The target is an alpha/beta hydrolase of the RBBP9/YdeN family from Oxalobacteraceae, possibly a single domain of the full protein. Its site consists mostly of loops, which a 65-residue helical minibinder meets with its first two helices and the loop between them.

Target sequence: MNQSFNPFRIVILPGLGNSGSRHWQTHWQTHWGQAHPSWRRVEHQEWITPKAEDWIANLQQALDESTMPTILVAHSLACVLTARWALQHSGPVAGAFLVAPSDVDAPGFPEGTSGFKPMPMNRLPFPSMLVASTNDFYASEERSRAFAEAWGSELVVLGARDHIGEAANLGMWPEGMALLERFAAGLTK

Starting binder, our first lead: SLKKPFKILYSQLQYVARGEGDADFFKKDPKKIKKYLKLLKKFKKKGWITEEEYKKFKKILEDLL

Computed backbone of the complex, before any changes:
Amino acid sequence: MNQSFNPFRIVILPGLGNSGSRHWQTHWQTHWGQAHPSWRRVEHQEWITPKAEDWIANLQQALDESTMPTILVAHSLACVLTARWALQHSGPVAGAFLVAPSDVDAPGFPEGTSGFKPMPMNRLPFPSMLVASTNDFYASEERSRAFAEAWGSELVVLGARDHIGEAANLGMWPEGMALLERFAAGLTK
Amino acid sequence: SLKKPFKILYSQLQYVARGEGDADFFKKDPKKIKKYLKLLKKFKKKGWITEEEYKKFKKILEDLL
């Protein structure tokens, strides 16, 4: 199994609150990303009360570091970041792997973010896959289907995987890696 | 009626209590953790959070010390 995703660069985008030691993004970075110097995990100055313009600037900076065709690997609020960034910005993005987008317009969405509302519902200028869970507290399945339709994403609905994040405790998440490998293979046509 | 800074702290603690995010974010300043513990006690006394919420949030913050 080729975890390098050649010729693609991987840029990991954690969501609200960052991704801790149990998050699949952290496992992927630890096991695969350190051996691949082109991979990047984006760091933000503020994880709990983020401003969208700051997160957009950090994503743009990570993309400006390389001309390699890049796959964005985003979780939760970082899916919204990706969609908002794409409204007015560009870079060498070959595709986006969008895991459990959070519905920033939902009443249960956490307080303290700014600039992420309303949900961006514009077609993305690159291929994307949206991976959704049937029991995600932060986005109903119906809303995830609406995001996929609006963004032009291939929708994959998993069973009950909660928010597909820290609490789901997926380890290396072999299911998700297989989805990413399939998505990346489709980009090389 | 709760002030906006409390709504933000409450929301952040609920997010962490649901097992999301990296709770280690709060470790950056132990003085803030102790300040938040004092605020939680005050909010419970005022009836702004339940006893169950207080116990849960207190444990989250104390585990970081």

All structures and binding effects described here are computed predictions, not laboratory measurements.

## Mutant 1: K7E, E20Y, D22P

K7, in helix 1, grazes target E111. In the loop, E20 rests on target H163 and hydrogen-bonds to the target's E166 backbone, while D22 makes a backbone hydrogen bond with target G17. These mutations presumably make the binder far inferior to the current lead. No reliable pose emerges. Proline cannot donate a backbone hydrogen bond, but the combination leaves the cause open.

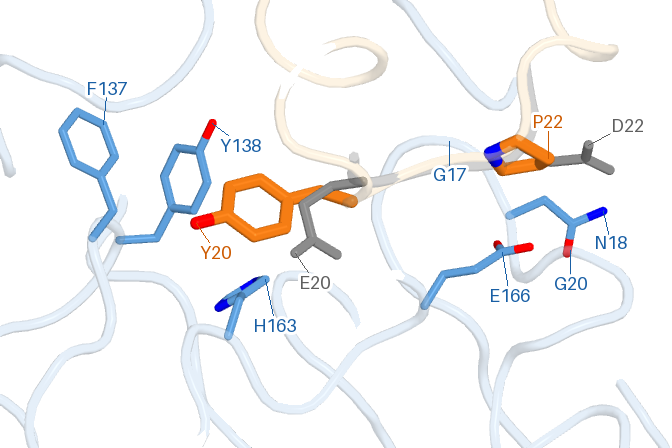
E20Y and D22P near target G17, H163 and E166, with old side chains gray, new ones orange and target residues blue. Each close-up shows one of several predicted models, with close polar atoms joined by dashes; the description keeps to bonds found in a majority of the models.

## Mutant 2: F26Y

F26, in helix 2, has no consistent target contact. If F26Y is made, the binder is predicted to bind better, so this becomes the current lead. Tyrosine only brushes target I48, too little to explain the gain.

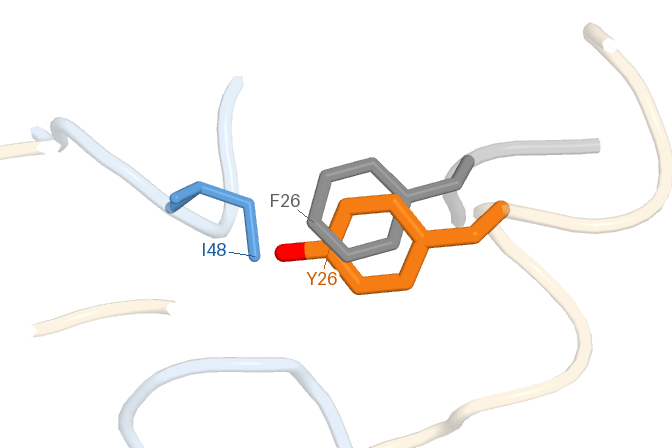
F26Y beside target I48.

## Mutant 3: F25I

F25, also in helix 2, lies against target I48. Carrying F25I, the modelled binder binds better than the current lead and replaces it. Isoleucine touches target G17 and W47 as well as I48, suggesting that a compact, branched hydrophobe fits this surface more closely than a flat ring.

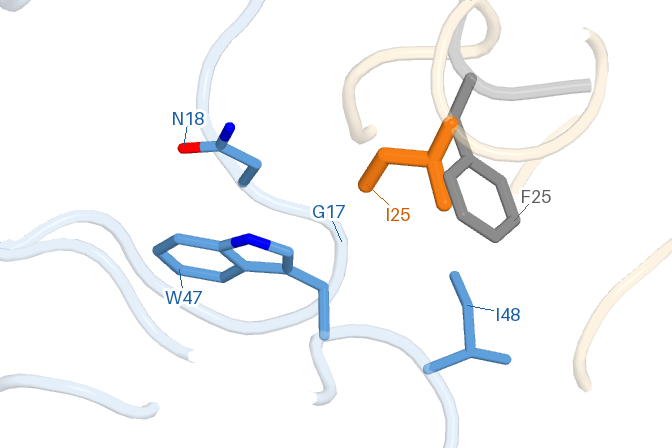
F25I with target G17, W47 and I48.

## Mutant 4: G19Q

G19, in the loop, shares a backbone hydrogen bond with target A167. Compared with the current lead, G19Q is predicted to reduce affinity. Glutamine keeps that bond, leans on A167 and adds a backbone hydrogen bond to target R22, but binder R18 loses touch with target Y138. The loop may need glycine's conformational freedom more than extra contacts.

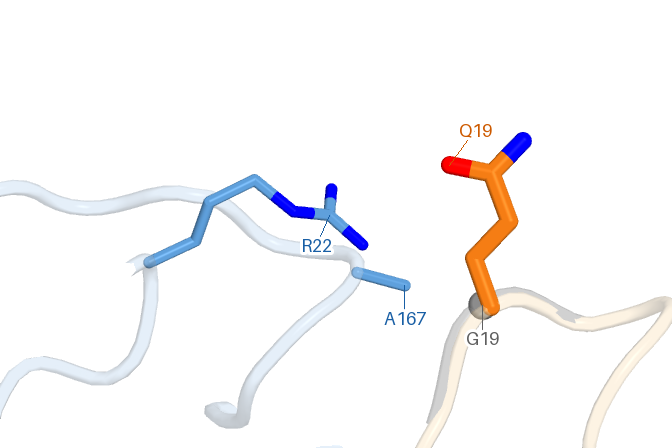
G19Q with target R22 and A167.

## Mutant 5: R18N

R18, at the end of helix 1, lies against target F137 and Y138. With R18N installed, the design is expected to prove an inferior binder. Asparagine hydrogen-bonds to Y138 but gives up the packing, probably because it is too short to cover the rings.

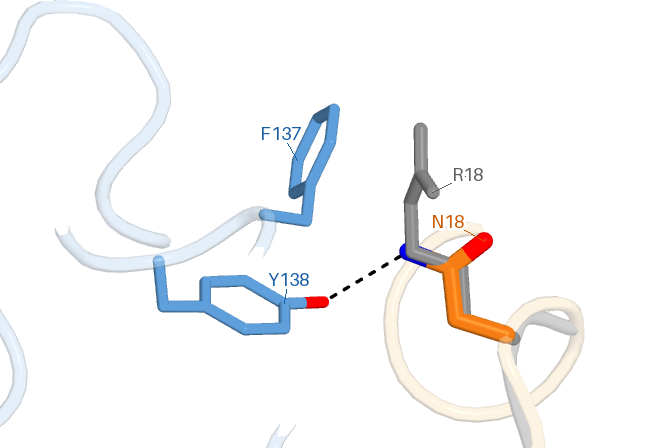
R18N with target F137 and Y138.

## Mutant 6: Y15Q, G19D, E20D

Y15, in helix 1, nestles against target L16, P110 and Y138 and hydrogen-bonds to the L16 backbone. G19 and E20 hold the backbone of target A167 and E166. The model suggests that these mutations leave affinity far lower than before. No dependable pose is found, and with an aromatic ring removed and the loop altered together, blame cannot be divided.

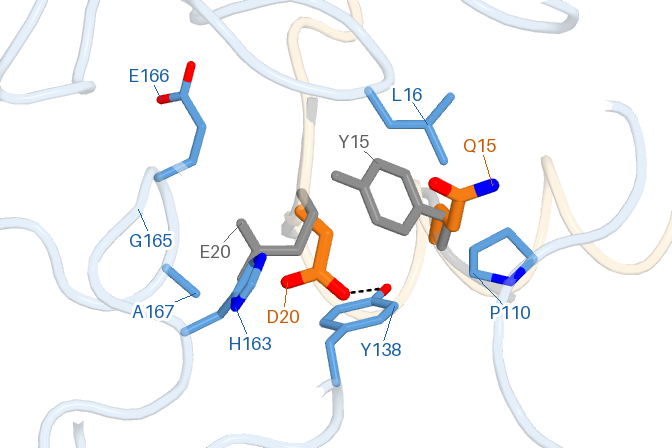
Y15Q and E20D with target L16, P110, Y138, H163 and E166.

## Mutant 7: Q12M

Q12, in helix 1, rests on target I48. In terms of binding, Q12M presumably puts the binder on par with the current lead, which stays. Methionine makes the same contact, so a greasier side chain alone seems to add little.

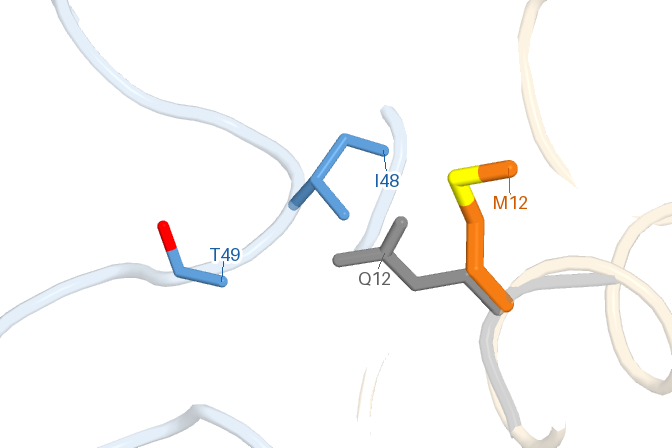
Q12M with target I48 and T49.

## Mutant 8: I25P

I25 sits against target G17, W47 and I48. If I25P is made, the binder is predicted to bind far worse. Proline only skims these residues and may distort helix 2. Binder E20 loses its bond to target E166; its new contact with target Y138 and a salt bridge from binder K32 to target E46 apparently cannot compensate.

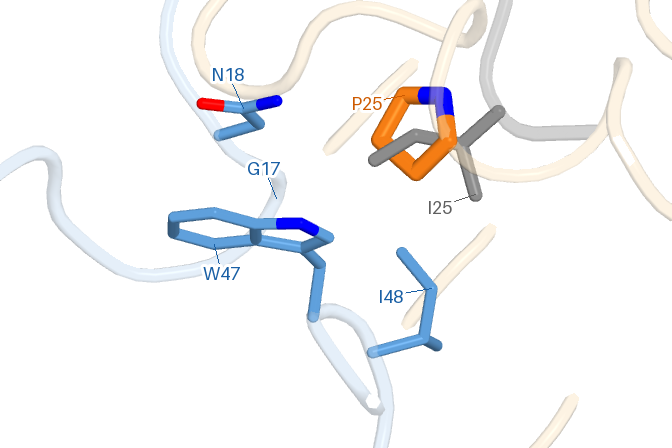
I25P with target G17, W47 and I48.

## Mutant 9: I25D

Here the isoleucine facing target G17, W47 and I48 becomes aspartate. Carrying I25D, the modelled binder binds far worse than the current lead. Aspartate makes only glancing contacts and misses I48. As with proline, lost hydrophobic packing is the likely cause, here compounded by a charge that prefers water.

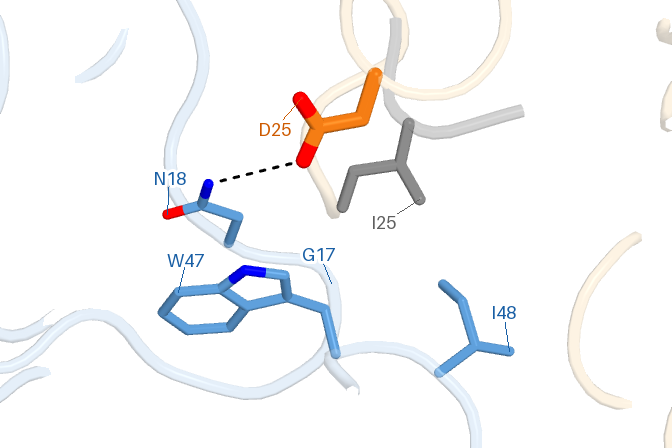
I25D with target G17, W47 and I48.

## Mutant 10: R18Q

Glutamine replaces the arginine covering target F137 and Y138. Compared with the current lead, R18Q is predicted to reduce affinity sharply. It scarcely reaches target Y138 and A167. Both amides tried here lack arginine's length and flat, charged tip, which suit aromatic rings, though the contacts do not fully explain why glutamine fares worse.

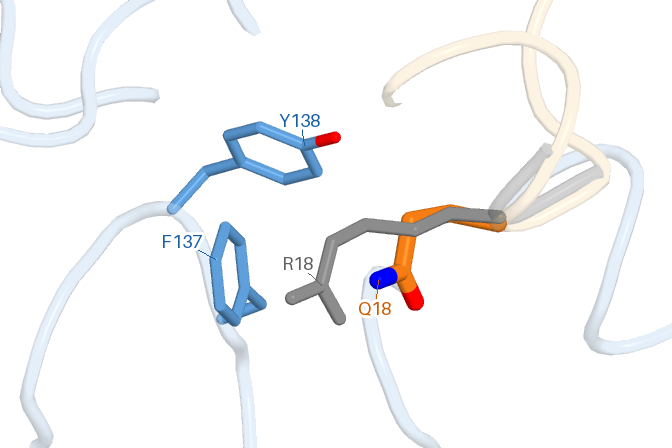
R18Q with target F137 and Y138.

## Mutant 11: E20T

E20 spans target H163 and the E166 backbone. With E20T installed, the design is expected to prove a far inferior binder. Threonine lies against target Y138 and H163, but the hydrogen bond to E166 is gone, probably because the shorter side chain cannot reach.

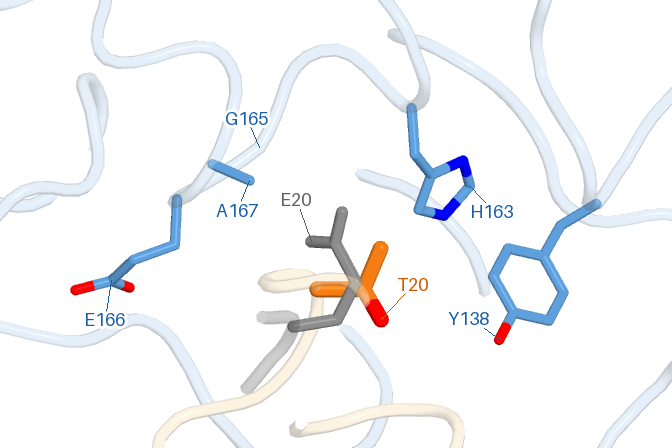
E20T with target Y138, H163 and E166.

## Mutant 12: D22N

D22 bonds backbone to backbone with target G17 and lies along target N18, S19 and G20. The model suggests that D22N leaves affinity far lower than before. Asparagine keeps everything but the S19 contact, a small change for so large a drop. Aspartate's charge may matter, perhaps by steadying the start of helix 2.

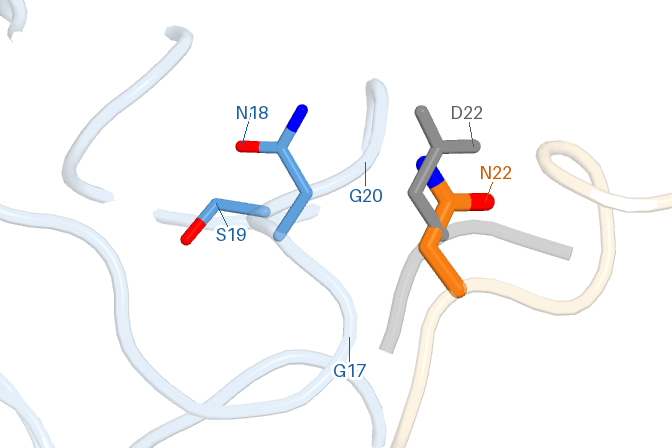
D22N with target G17, N18, S19 and G20.

## Mutant 13: R18M, E20D, I25D

R18 covers target F137 and Y138, E20 reaches target H163 and E166, and I25 meets target G17, W47 and I48. These mutations presumably make the binder far inferior to the current lead. It has no reliable pose. I25D is already very damaging alone, so we learn nothing separate about methionine.

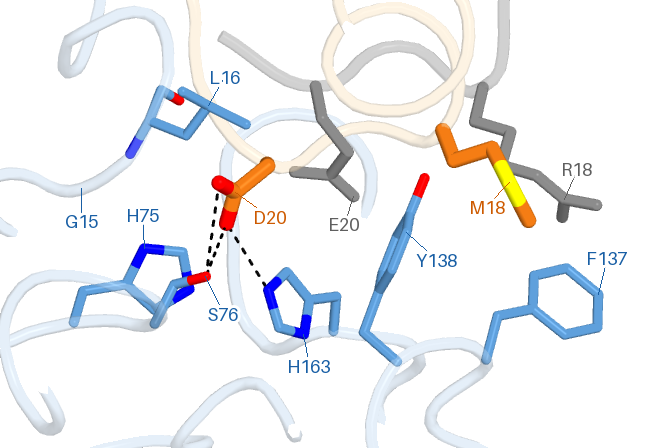
E20D and R18M with target F137, Y138 and H163.

## Mutant 14: E20D

This mutation shortens the glutamate touching target H163 and E166 by one carbon. If E20D is made, the binder is predicted to bind far worse. Aspartate abandons both for target Y138, where it packs and hydrogen-bonds. Binder R18 loses Y138, and binder S11 loses target P110. Charge without reach appears insufficient.

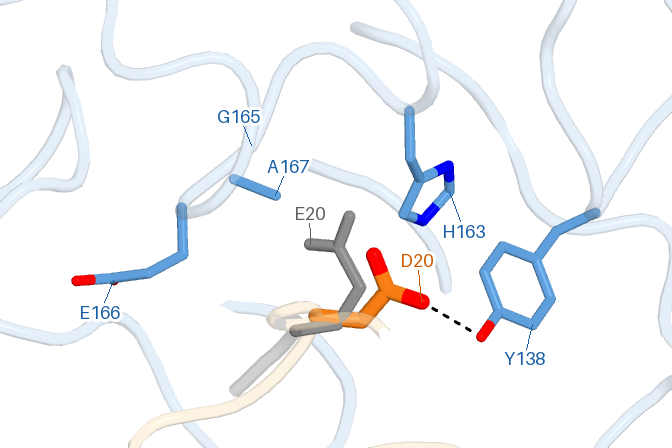
E20D with target Y138, H163 and E166.

## Mutant 15: P5A, Q12M, Q14E

In helix 1, P5 and Q14 make no lasting target contact, while Q12 touches target I48. Carrying all three mutations, the modelled binder binds better than the current lead and takes its place. M12 still meets I48, and A5 and E14 remain off the interface, so contacts do not explain the gain. Q12M was neutral alone. The others may stabilize the helix, but neither is tested separately.

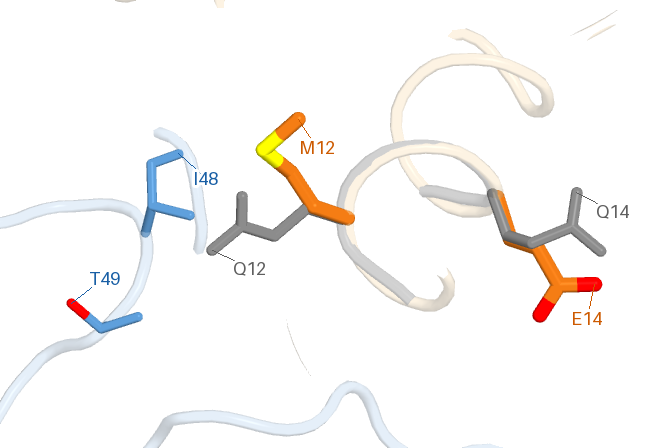
Q12M and Q14E with target I48 and T49.

## Mutant 16: Y15F

Y15 lies against target L16, P110 and Y138 and hydrogen-bonds to the L16 backbone. Compared with the current lead, Y15F is predicted to preserve affinity, and tyrosine stays. Phenylalanine loses the hydrogen bond and P110 but keeps its packing on L16 and Y138, suggesting that the ring matters more than the hydroxyl.

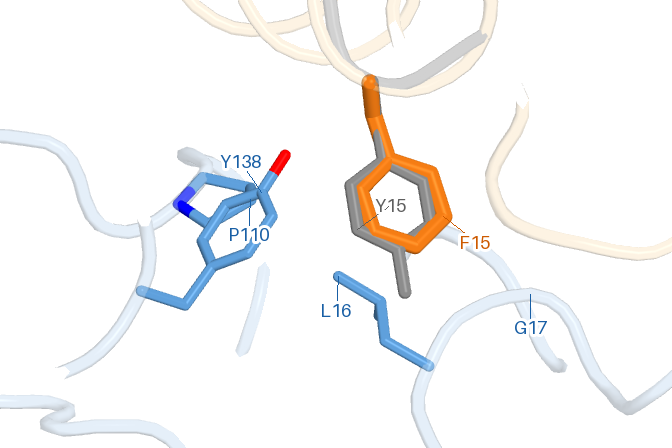
Y15F with target L16, P110 and Y138.

## Mutant 17: E20P

Proline replaces the glutamate that touches target H163 and bonds to target E166. With E20P installed, the design is expected to prove a far inferior binder. No trustworthy pose results. Like threonine and aspartate, proline probably cannot supply that bond, and it may also constrain the loop.

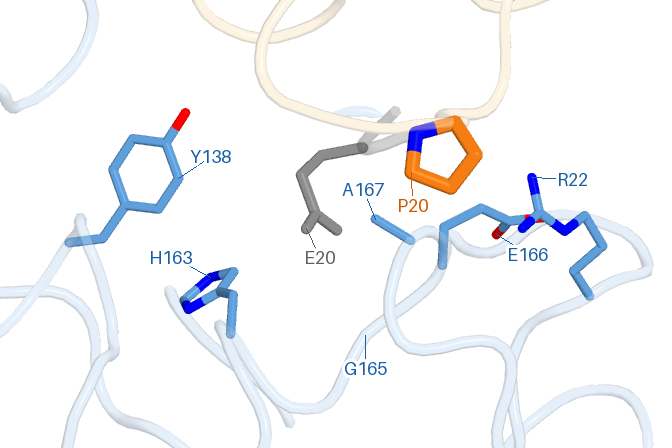
E20P laid onto the earlier design's pose, near target Y138, H163 and E166.

## Mutant 18: K42E

K42, in helix 3, has no regular target contact. The model suggests that K42E leaves affinity where it was, so the lead is unchanged. Glutamate makes no steady contact either, which probably explains why reversing the charge is tolerated.

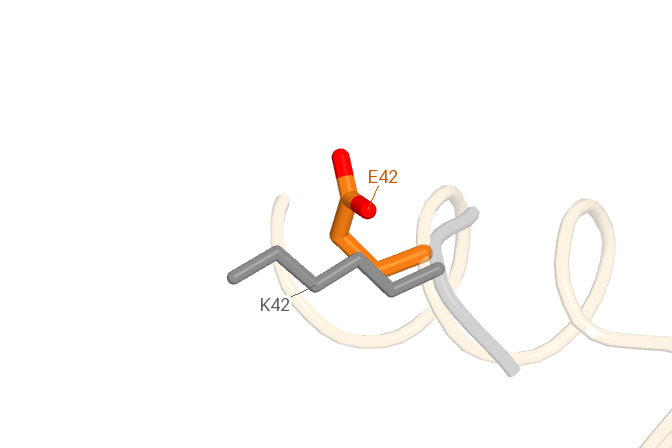
K42E, with no target residue close enough to draw.

## What the target wants

The best design carries P5A, Q12M, Q14E, F25I and F26Y. It is predicted to bind far better than the starting binder, with a confidently modelled interface.

Final sequence: SLKKAFKILYSMLEYVARGEGDADIYKKDPKKIKKYLKLLKKFKKKGWITEEEYKKFKKILEDLL

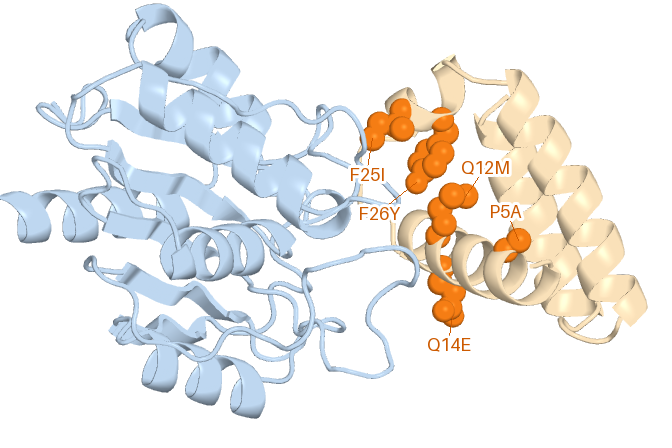
The final complex, with the target pale blue, the binder pale orange and side chains that differ from the start as orange spheres.

Along helix 1, binder K7, I8 and S11 meet the target's P110 to G112 loop, though none is tested alone. The predictions accept glutamine or methionine at binder position 12 against target I48, and either tyrosine or phenylalanine at 15 against target L16 and Y138. They favor arginine at 18, across target F137 and Y138.

In the binder's loop, they favor glycine at 19 beside target A167, glutamate at 20 to reach target H163 and the E166 backbone, and aspartate at 22 along target G17 to G20. In helix 2, they favor isoleucine at 25, which in the final design rests on target G17 and W47, and tyrosine at 26, now settled against target I48.

The predictions argue against shorter side chains at binder positions 18 and 20, glutamine at 19, neutralizing 22, and proline or aspartate at 25. In the loop, even conservative swaps are costly, and new contacts do not appear to repay the ones they displace.